The target is a bacterial 2Fe-2S ferredoxin-type domain-containing protein.

Target sequence: MLVKSEGTNSQIEVIVDGDSHHFELAENGDTILDAAIAIDADVPFACKGGVCCACKAKVMEGSVKMDVNYALDEDEVEEGYILTCQSHPTSDKVVIDFDEI

Starting binder sequence: SEYEEMLIMLRSMLPLIEEARETEKSSIVRRMTNLYNRIARMVMGGRIDEKEVEEIFRELFEAAKKMKSKRLRRSMMNLGISMRKILKRMLN

This is the structural model for those sequences.
Amino acid sequence: MLVKSEGTNSQIEVIVDGDSHHFELAENGDTILDAAIAIDADVPFACKGGVCCACKAKVMEGSVKMDVNYALDEDEVEEGYILTCQSHPTSDKVVIDFDEI
Amino acid sequence: SEYEEMLIMLRSMLPLIEEARETEKSSIVRRMTNLYNRIARMVMGGRIDEKEVEEIFRELFEAAKKMKSKRLRRSMMNLGISMRKILKRMLN
Repeated sequence: MLVKSEGTNSQIEVIVDGDSHHFELAENGDTILDAAIAIDADVPFACKGGVCCACKAKVMEGSVKMDVNYALDEDEVEEGYILTCQSHPTSDKVVIDFDEI
Repeated sequence: SEYEEMLIMLRSMLPLIEEARETEKSSIVRRMTNLYNRIARMVMGGRIDEKEVEEIFRELFEAAKKMKSKRLRRSMMNLGISMRKILKRMLN
């Protein structure tokens, strides 16, 4: 007998230019960046490949995992910075702030 | 490799410049295009000069700060930070 774990949607809040944007996202779904773009949040990006920090933001609440990270130093990751183009939620609620540089 | 990462970032600059044609003054678009070409020549030519890197990115950040689009400004600023970091590592 297989026990299947179905991903539940996380509640995501993205803050950019002082505006809050809300959406749901499963851990096995799109990246946080692509989901934010899909709801017309005006979020920054360039490479989408994890090699630049154009999509960098800070996790203010919750947790994420990154597929790859070639751009952020250990200190930045410890401070809560993420590459949103590589990030997927791993907690029920996640708050991401692009204004925290 | 750092060269491959740099090529990806350099290519990423082109869509931002193209978007800027729709929202920004032509003088900013021309400056960004010139900066793209200077970076490309340095990377493709295999000679990375520290003084030229510093001048290019000083100019890039100055021009980016004048962009009207907040998203383009943030995207270009952060891309520039990443490109400068890689090029500085390639000097060593």

All structures and binding outcomes described here were predicted by computation, and none was measured.

## Trial 1: Ser12Glu, Leu16Ala and Arg74His

Ser12Glu, Leu16Ala and Arg74His were introduced into the starting binder, and predicted affinity fell sharply. In the parent sequence, Ser12 lay against target Ala46 and Cys47, and Leu16 grazed target Phe45 and Ala46. Arg74 formed salt bridges with target Asp17 and Asp99, rested on Pro44 and hydrogen-bonded to the Phe98 backbone. The variant could not be placed reliably on the target. A short, mostly neutral histidine probably could not replace those salt bridges, although any of the mutations may have contributed.

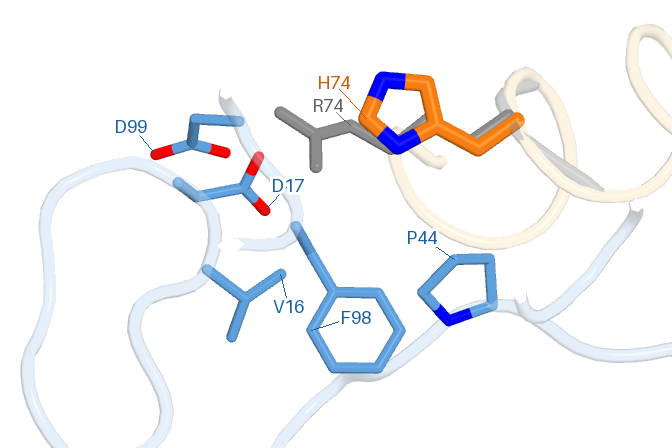
Arg74His overlaid on the parent's pose, with the old side chain in gray, the new one in orange and target residues, including Asp17, Pro44 and Asp99, in blue. Dashes in these pictures mark polar contacts in a single prediction; the text follows the consensus of the predictions, so the two can differ.

## Trial 2: Ser12Ala

Ser12Ala was predicted to be harmless but brought no gain, so it was not kept. Like serine, alanine sat against target Ala46 and Cys47, suggesting that this contact did not need the hydroxyl group.

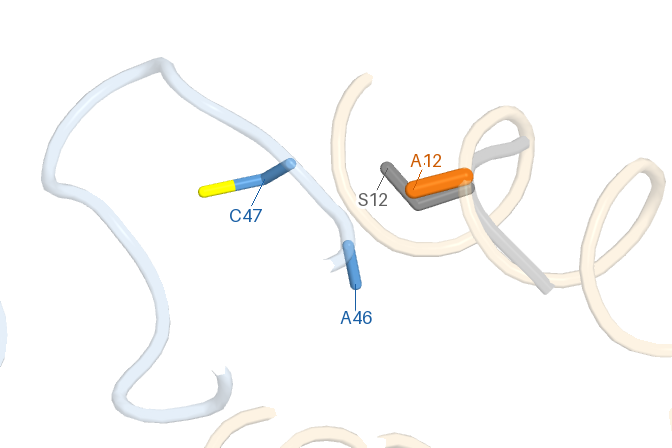
Ser12Ala beside target Ala46 and Cys47.

## Trial 3: Met9Asn, Leu16Ile and Arg74Tyr

The variant carrying Met9Asn, Leu16Ile and Arg74Tyr was expected to be a weaker binder, and its position on the target was uncertain. Binder Met9 had covered target Val51 and Cys52, a nonpolar surface probably ill suited to asparagine. Tyrosine also lacked the positive charge that had paired Arg74 with target Asp17 and Asp99.

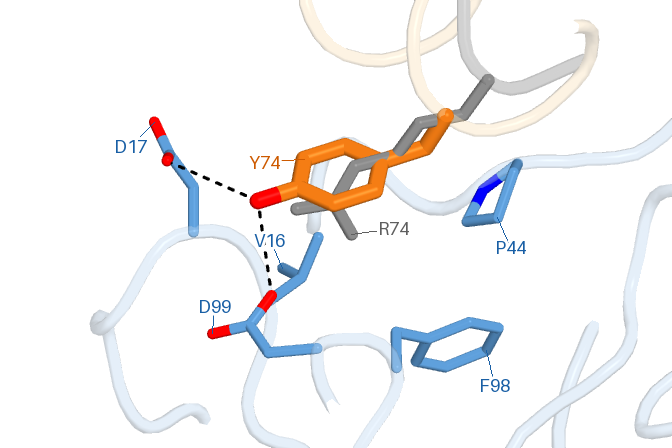
Arg74Tyr with target Asp17, Pro44, Phe98 and Asp99.

## Trial 4: Lys66Glu

The charge reversal Lys66Glu left predicted affinity about the same, and the parent sequence was retained. This position lay on binder helix 3, where neither side chain made a lasting contact with the target.

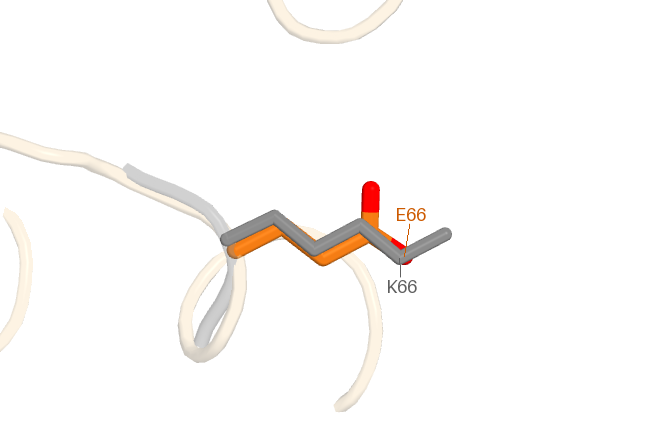
Lys66Glu, with no target residue near enough to draw.

## Trial 5: Ser12Phe and Arg74Ile

Together, Ser12Phe and Arg74Ile made the design far less likely to bind, by the model, and no dependable complex emerged. A phenyl ring may have been too large for the space beside target Ala46 and Cys47, while isoleucine offered no charge to target Asp17 and Asp99. The two effects could not be separated.

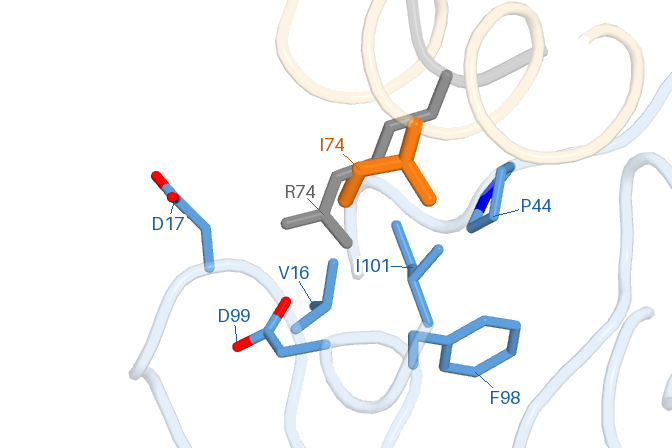
Arg74Ile near target Asp17, Pro44, Asp99 and Ile101.

## Trial 6: Ser75Trp

The single mutation Ser75Trp was predicted to be very harmful. Ser75, on binder helix 4, had hydrogen-bonded to the backbone of target Phe45, whereas the variant had no convincing bound arrangement. A serine that reaches its partner's backbone usually sits in tight quarters, so tryptophan probably crowded the interface as well as removing that bond.

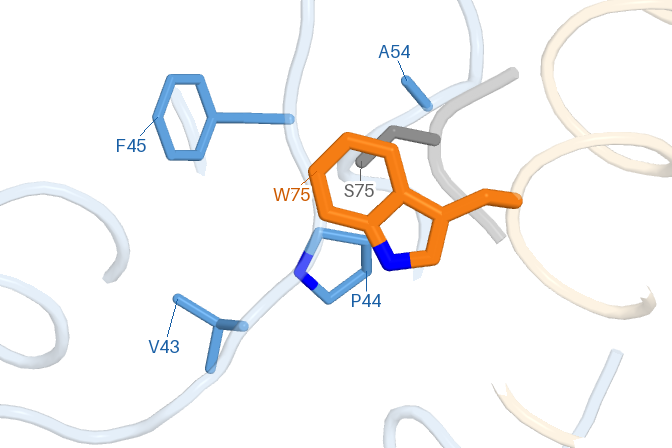
Ser75Trp among target Val43, Pro44, Phe45 and Ala54.

## Trial 7: Arg71Lys, Asn78Glu and Leu79Trp

Predicted affinity fell with Arg71Lys, Asn78Glu and Leu79Trp. Binder Arg71 had lain along target Asp42 and Val43, forming a salt bridge with the aspartate. Asn78 had touched target Cys53 and Ala54 and hydrogen-bonded to the Cys53 backbone, while Leu79 had packed against target Ala46 and Cys52. The new contacts could not be established. Lysine preserved the charge, but the added acid or the bulky indole may have fitted poorly.

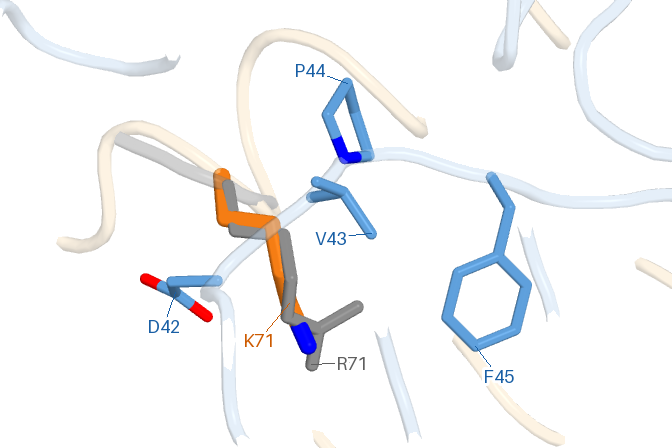
Arg71Lys alongside target Asp42, Val43, Pro44 and Phe45.

## Trial 8: Met9Trp, Arg71Lys and Ser75Lys

Combining Met9Trp, Arg71Lys and Ser75Lys was expected to give a much weaker binder, and the model found no trustworthy placement for it. Replacing Ser75 with a long side chain beside target Phe45 was a plausible cause, given trial 6. Added bulk at target Val51 and Cys52, or altered pairing with Asp42, could also have mattered.

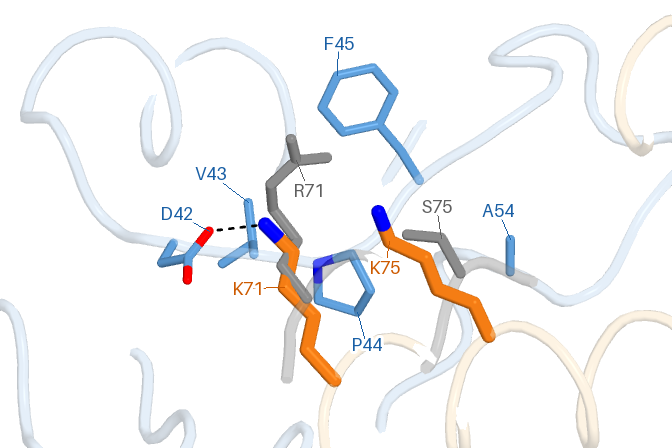
Arg71Lys and Ser75Lys with target Asp42, Pro44, Phe45 and Ala54.

## Trial 9: Lys85Tyr

With Lys85Tyr, the design was about as likely to bind as before, by the model, and the mutation was not adopted. The salt bridge to target Asp73 disappeared, tyrosine found no consistent partner, and binder Ile81 lost its packing against target Cys53. These contacts apparently contributed little, as is common for salt bridges exposed to water.

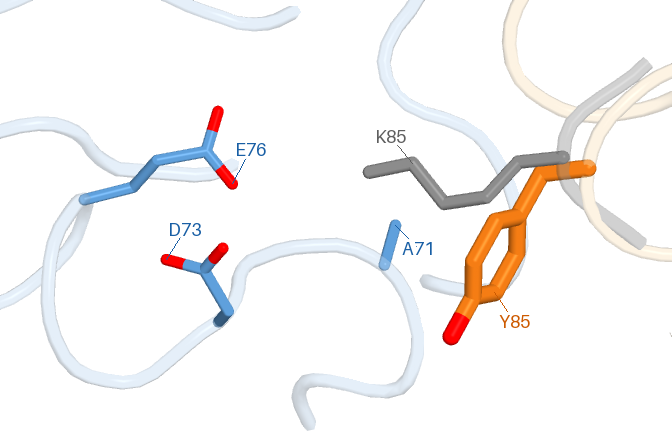
Lys85Tyr near target Ala71, Asp73 and Glu76.

## Trial 10: Leu16Met, Ser75Thr and Asn78Ile

Leu16Met, Ser75Thr and Asn78Ile together lowered predicted affinity greatly and left the binding geometry unresolved. The isoleucine side chain could not hydrogen-bond to target Cys53. Threonine kept a hydroxyl, but its extra methyl group may have been unwelcome beside target Phe45. Neither explanation was tested alone.

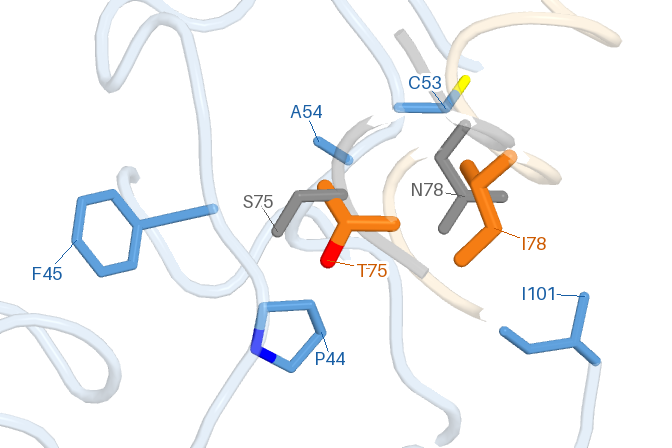
Asn78Ile and Ser75Thr with target Pro44, Phe45, Cys53 and Ala54.

## Trial 11: Glu5His

Glu5His raised predicted affinity greatly, and this variant became the parent sequence. On binder helix 1, glutamate had contacted only target Val51. Histidine kept that contact and also packed against target Tyr70. Its flat, largely uncharged ring probably suited these nonpolar and aromatic neighbours better than a carboxylate, which is costly to withdraw from water.

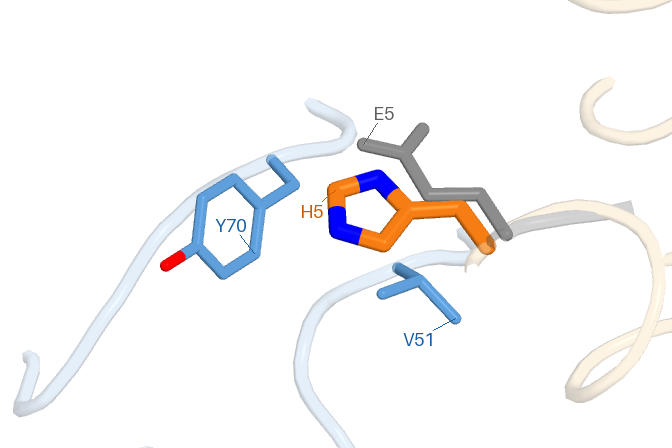
Glu5His beside target Val51 and Tyr70.

## Trial 12: Leu16Tyr, Leu79Phe and Ile81Val

Adding Leu16Tyr, Leu79Phe and Ile81Val to the new parent sequence was predicted to be very harmful. Binder Leu79 had fitted against target Ala46 and Cys52, while Leu16 had only brushed target Phe45 and Ala46, as Ile81 had target Cys53. Two aromatic rings near target Ala46 may have overfilled the space, but there was no reliable complex in which to check this.

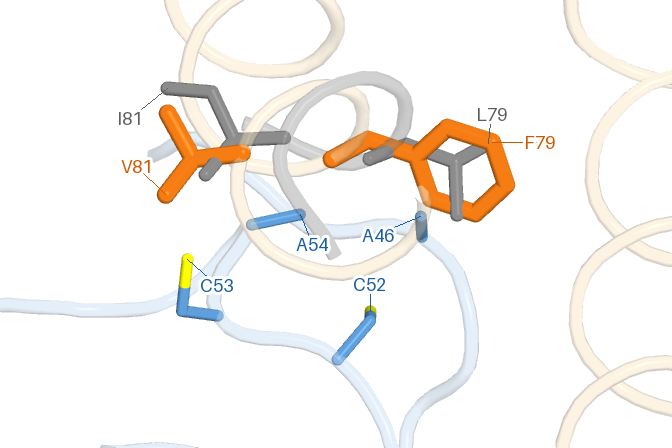
Leu79Phe and Ile81Val with target Ala46, Cys52, Cys53 and Ala54.

## Trial 13: Val53Thr and Asn78Tyr

The variant with Val53Thr and Asn78Tyr was expected to be a stronger binder, and both mutations were carried forward. Tyr78 gave up the hydrogen bond to the target Cys53 backbone, but stayed against Cys53 and Ala54 and also reached target Ile101. Binder position 53, on helix 3, had no regular target contact before or after. The wider nonpolar contact was thus a plausible source of the gain, although it was not isolated.

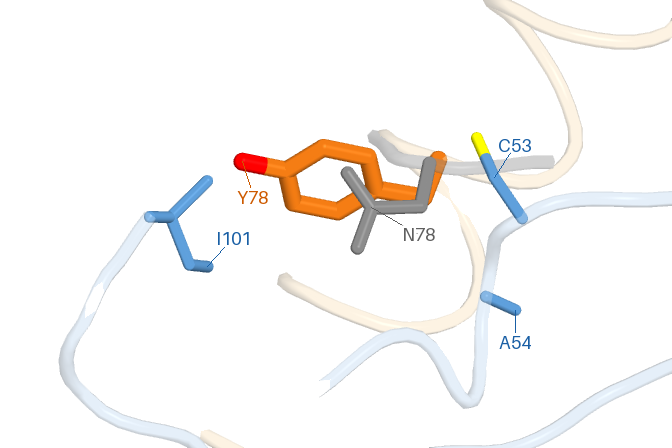
Asn78Tyr with target Cys53, Ala54 and Ile101.

## Trial 14: Ile8Val, Arg71Val and Ser82Asn

Ile8Val, Arg71Val and Ser82Asn made binding far less likely, by the model, which could not settle on a complex. Binder Ile8 had packed against target Val51, and Arg71 had spanned target Asp42, Val43 and Pro44. Ser82 had touched target Cys52 and hydrogen-bonded to the Cys53 backbone. Reduced packing, loss of the salt bridge to target Asp42 and crowding by asparagine were all possible causes.

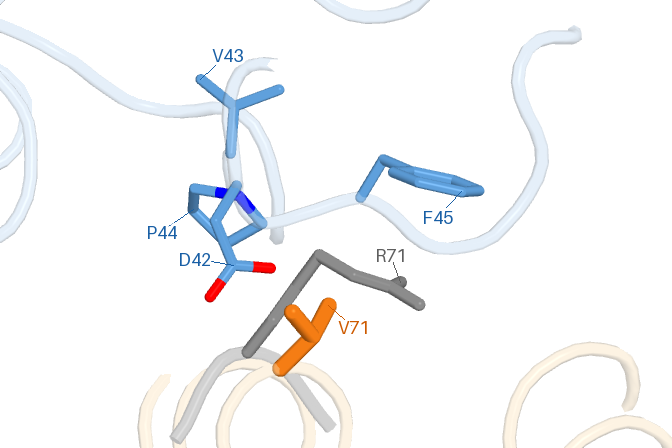
Arg71Val alongside target Asp42, Val43, Pro44 and Phe45.

## Trial 15: Ala40Arg, Phe57Leu and Tyr78Gly

Predicted affinity rose with Ala40Arg, Phe57Leu and Tyr78Gly, and all three entered the parent sequence. Binder positions 40 and 57 made no persistent target contacts in either form. Gly78 lost the contact with target Ile101 and only skimmed Cys53 and Ala54, while binder Ile81 regained its packing against target Cys53. Removing the ring may have let helix 4 settle differently, but the contacts did not fully explain the gain. Since both tyrosine and glycine appeared in improved variants, no simple size rule described position 78.

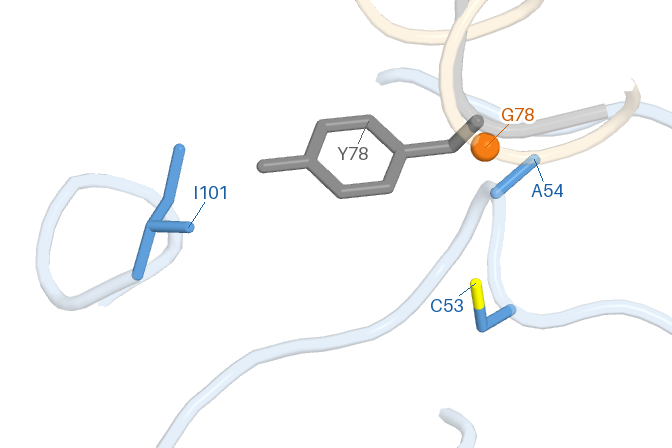
Tyr78Gly with target Cys53, Ala54 and Ile101.

## Trial 16: Leu16Glu

Leu16Glu alone caused a large fall in predicted affinity. Both side chains made only marginal contact with target Phe45 and Ala46, but binder Ser12 lost its contact with target Cys47. A charge in these nonpolar surroundings may have been unfavourable, or may have disturbed the seating of helix 1. Even a residue with little direct contact could therefore matter greatly.

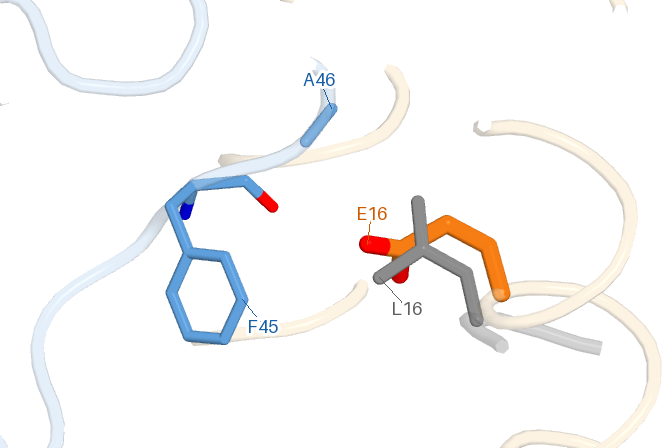
Leu16Glu near target Phe45 and Ala46.

## Trial 17: Pro15Asn and Asn37Glu

Pro15Asn and Asn37Glu were together predicted to be harmless, and the parent sequence stayed as it was. Neither position engaged the target steadily before or after. Elsewhere, binder Met9, Ser12 and Arg71 lost contact with target Val51, Cys47 and Pro44, respectively. The loss at Cys47 was tolerated here, so it was unlikely to explain trial 16 by itself.

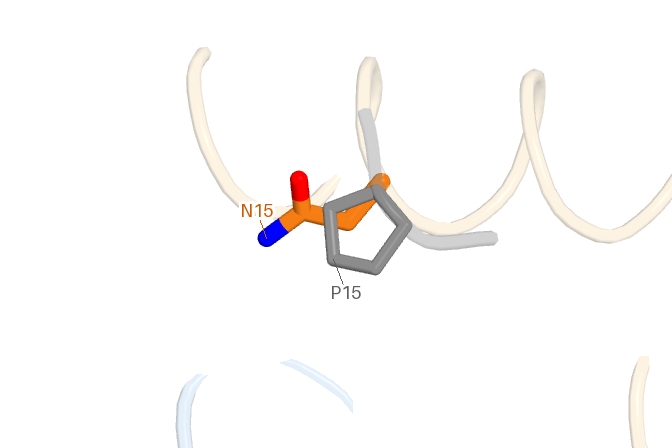
Pro15Asn, with no target residue within drawing range.

## Trial 18: Lys51Gly

Predicted affinity was essentially unchanged by Lys51Gly, which was not kept. Neither residue held a contact with the target from this site on binder helix 3. Glycine often destabilises helices, but no penalty in predicted binding was evident.

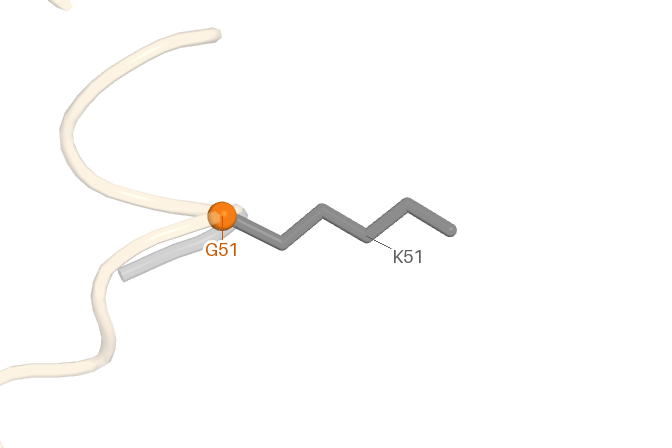
Lys51Gly, with no target residue close enough to show.

## What the predictions favoured

The best design came from trial 15 and was expected to be a much stronger binder than the starting sequence. It carried Glu5His, Ala40Arg, Val53Thr, Phe57Leu and Asn78Gly.

Final sequence: SEYEHMLIMLRSMLPLIEEARETEKSSIVRRMTNLYNRIRRMVMGGRIDEKETEEILRELFEAAKKMKSKRLRRSMMGLGISMRKILKRMLN

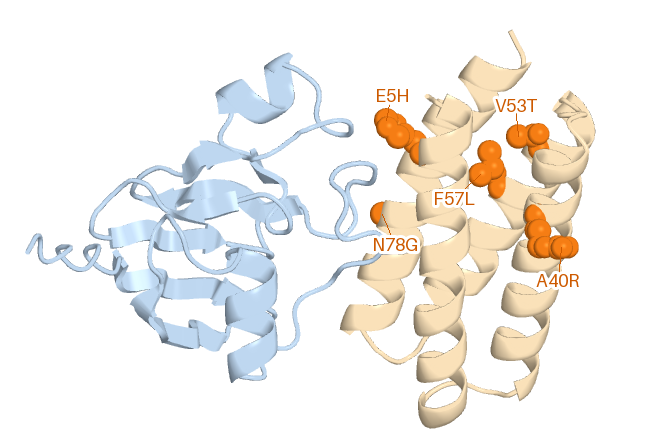
The final complex, with the target in pale blue, the binder in pale orange and side chains that differ from the start as orange spheres.

Binder helices 1 and 4 carried the confidently modelled interface. On helix 1, the predictions favoured His5 against target Val51 and Tyr70, the only gain traced to a single mutation. Nonpolar Ile8 and Met9 covered the target's Val51 region, and a small serine or alanine at position 12 suited target Ala46 and Cys47.

On helix 4, the favoured design kept Arg71 for target Asp42, Arg74 for target Asp17 and Asp99, and the small hydrogen-bonding residues Ser75 and Ser82 for the target backbone. Aliphatic Leu79 and Ile81 packed around target Cys52 and Cys53, whereas the original polar contacts of binder positions 78 and 85 appeared dispensable.

The clearest things to avoid were tryptophan at binder position 75 and glutamate in place of Leu16. Replacing either interface arginine, or placing aromatic rings at positions 9, 12 or 79, was also disfavoured, although those mutations were tested only in combination.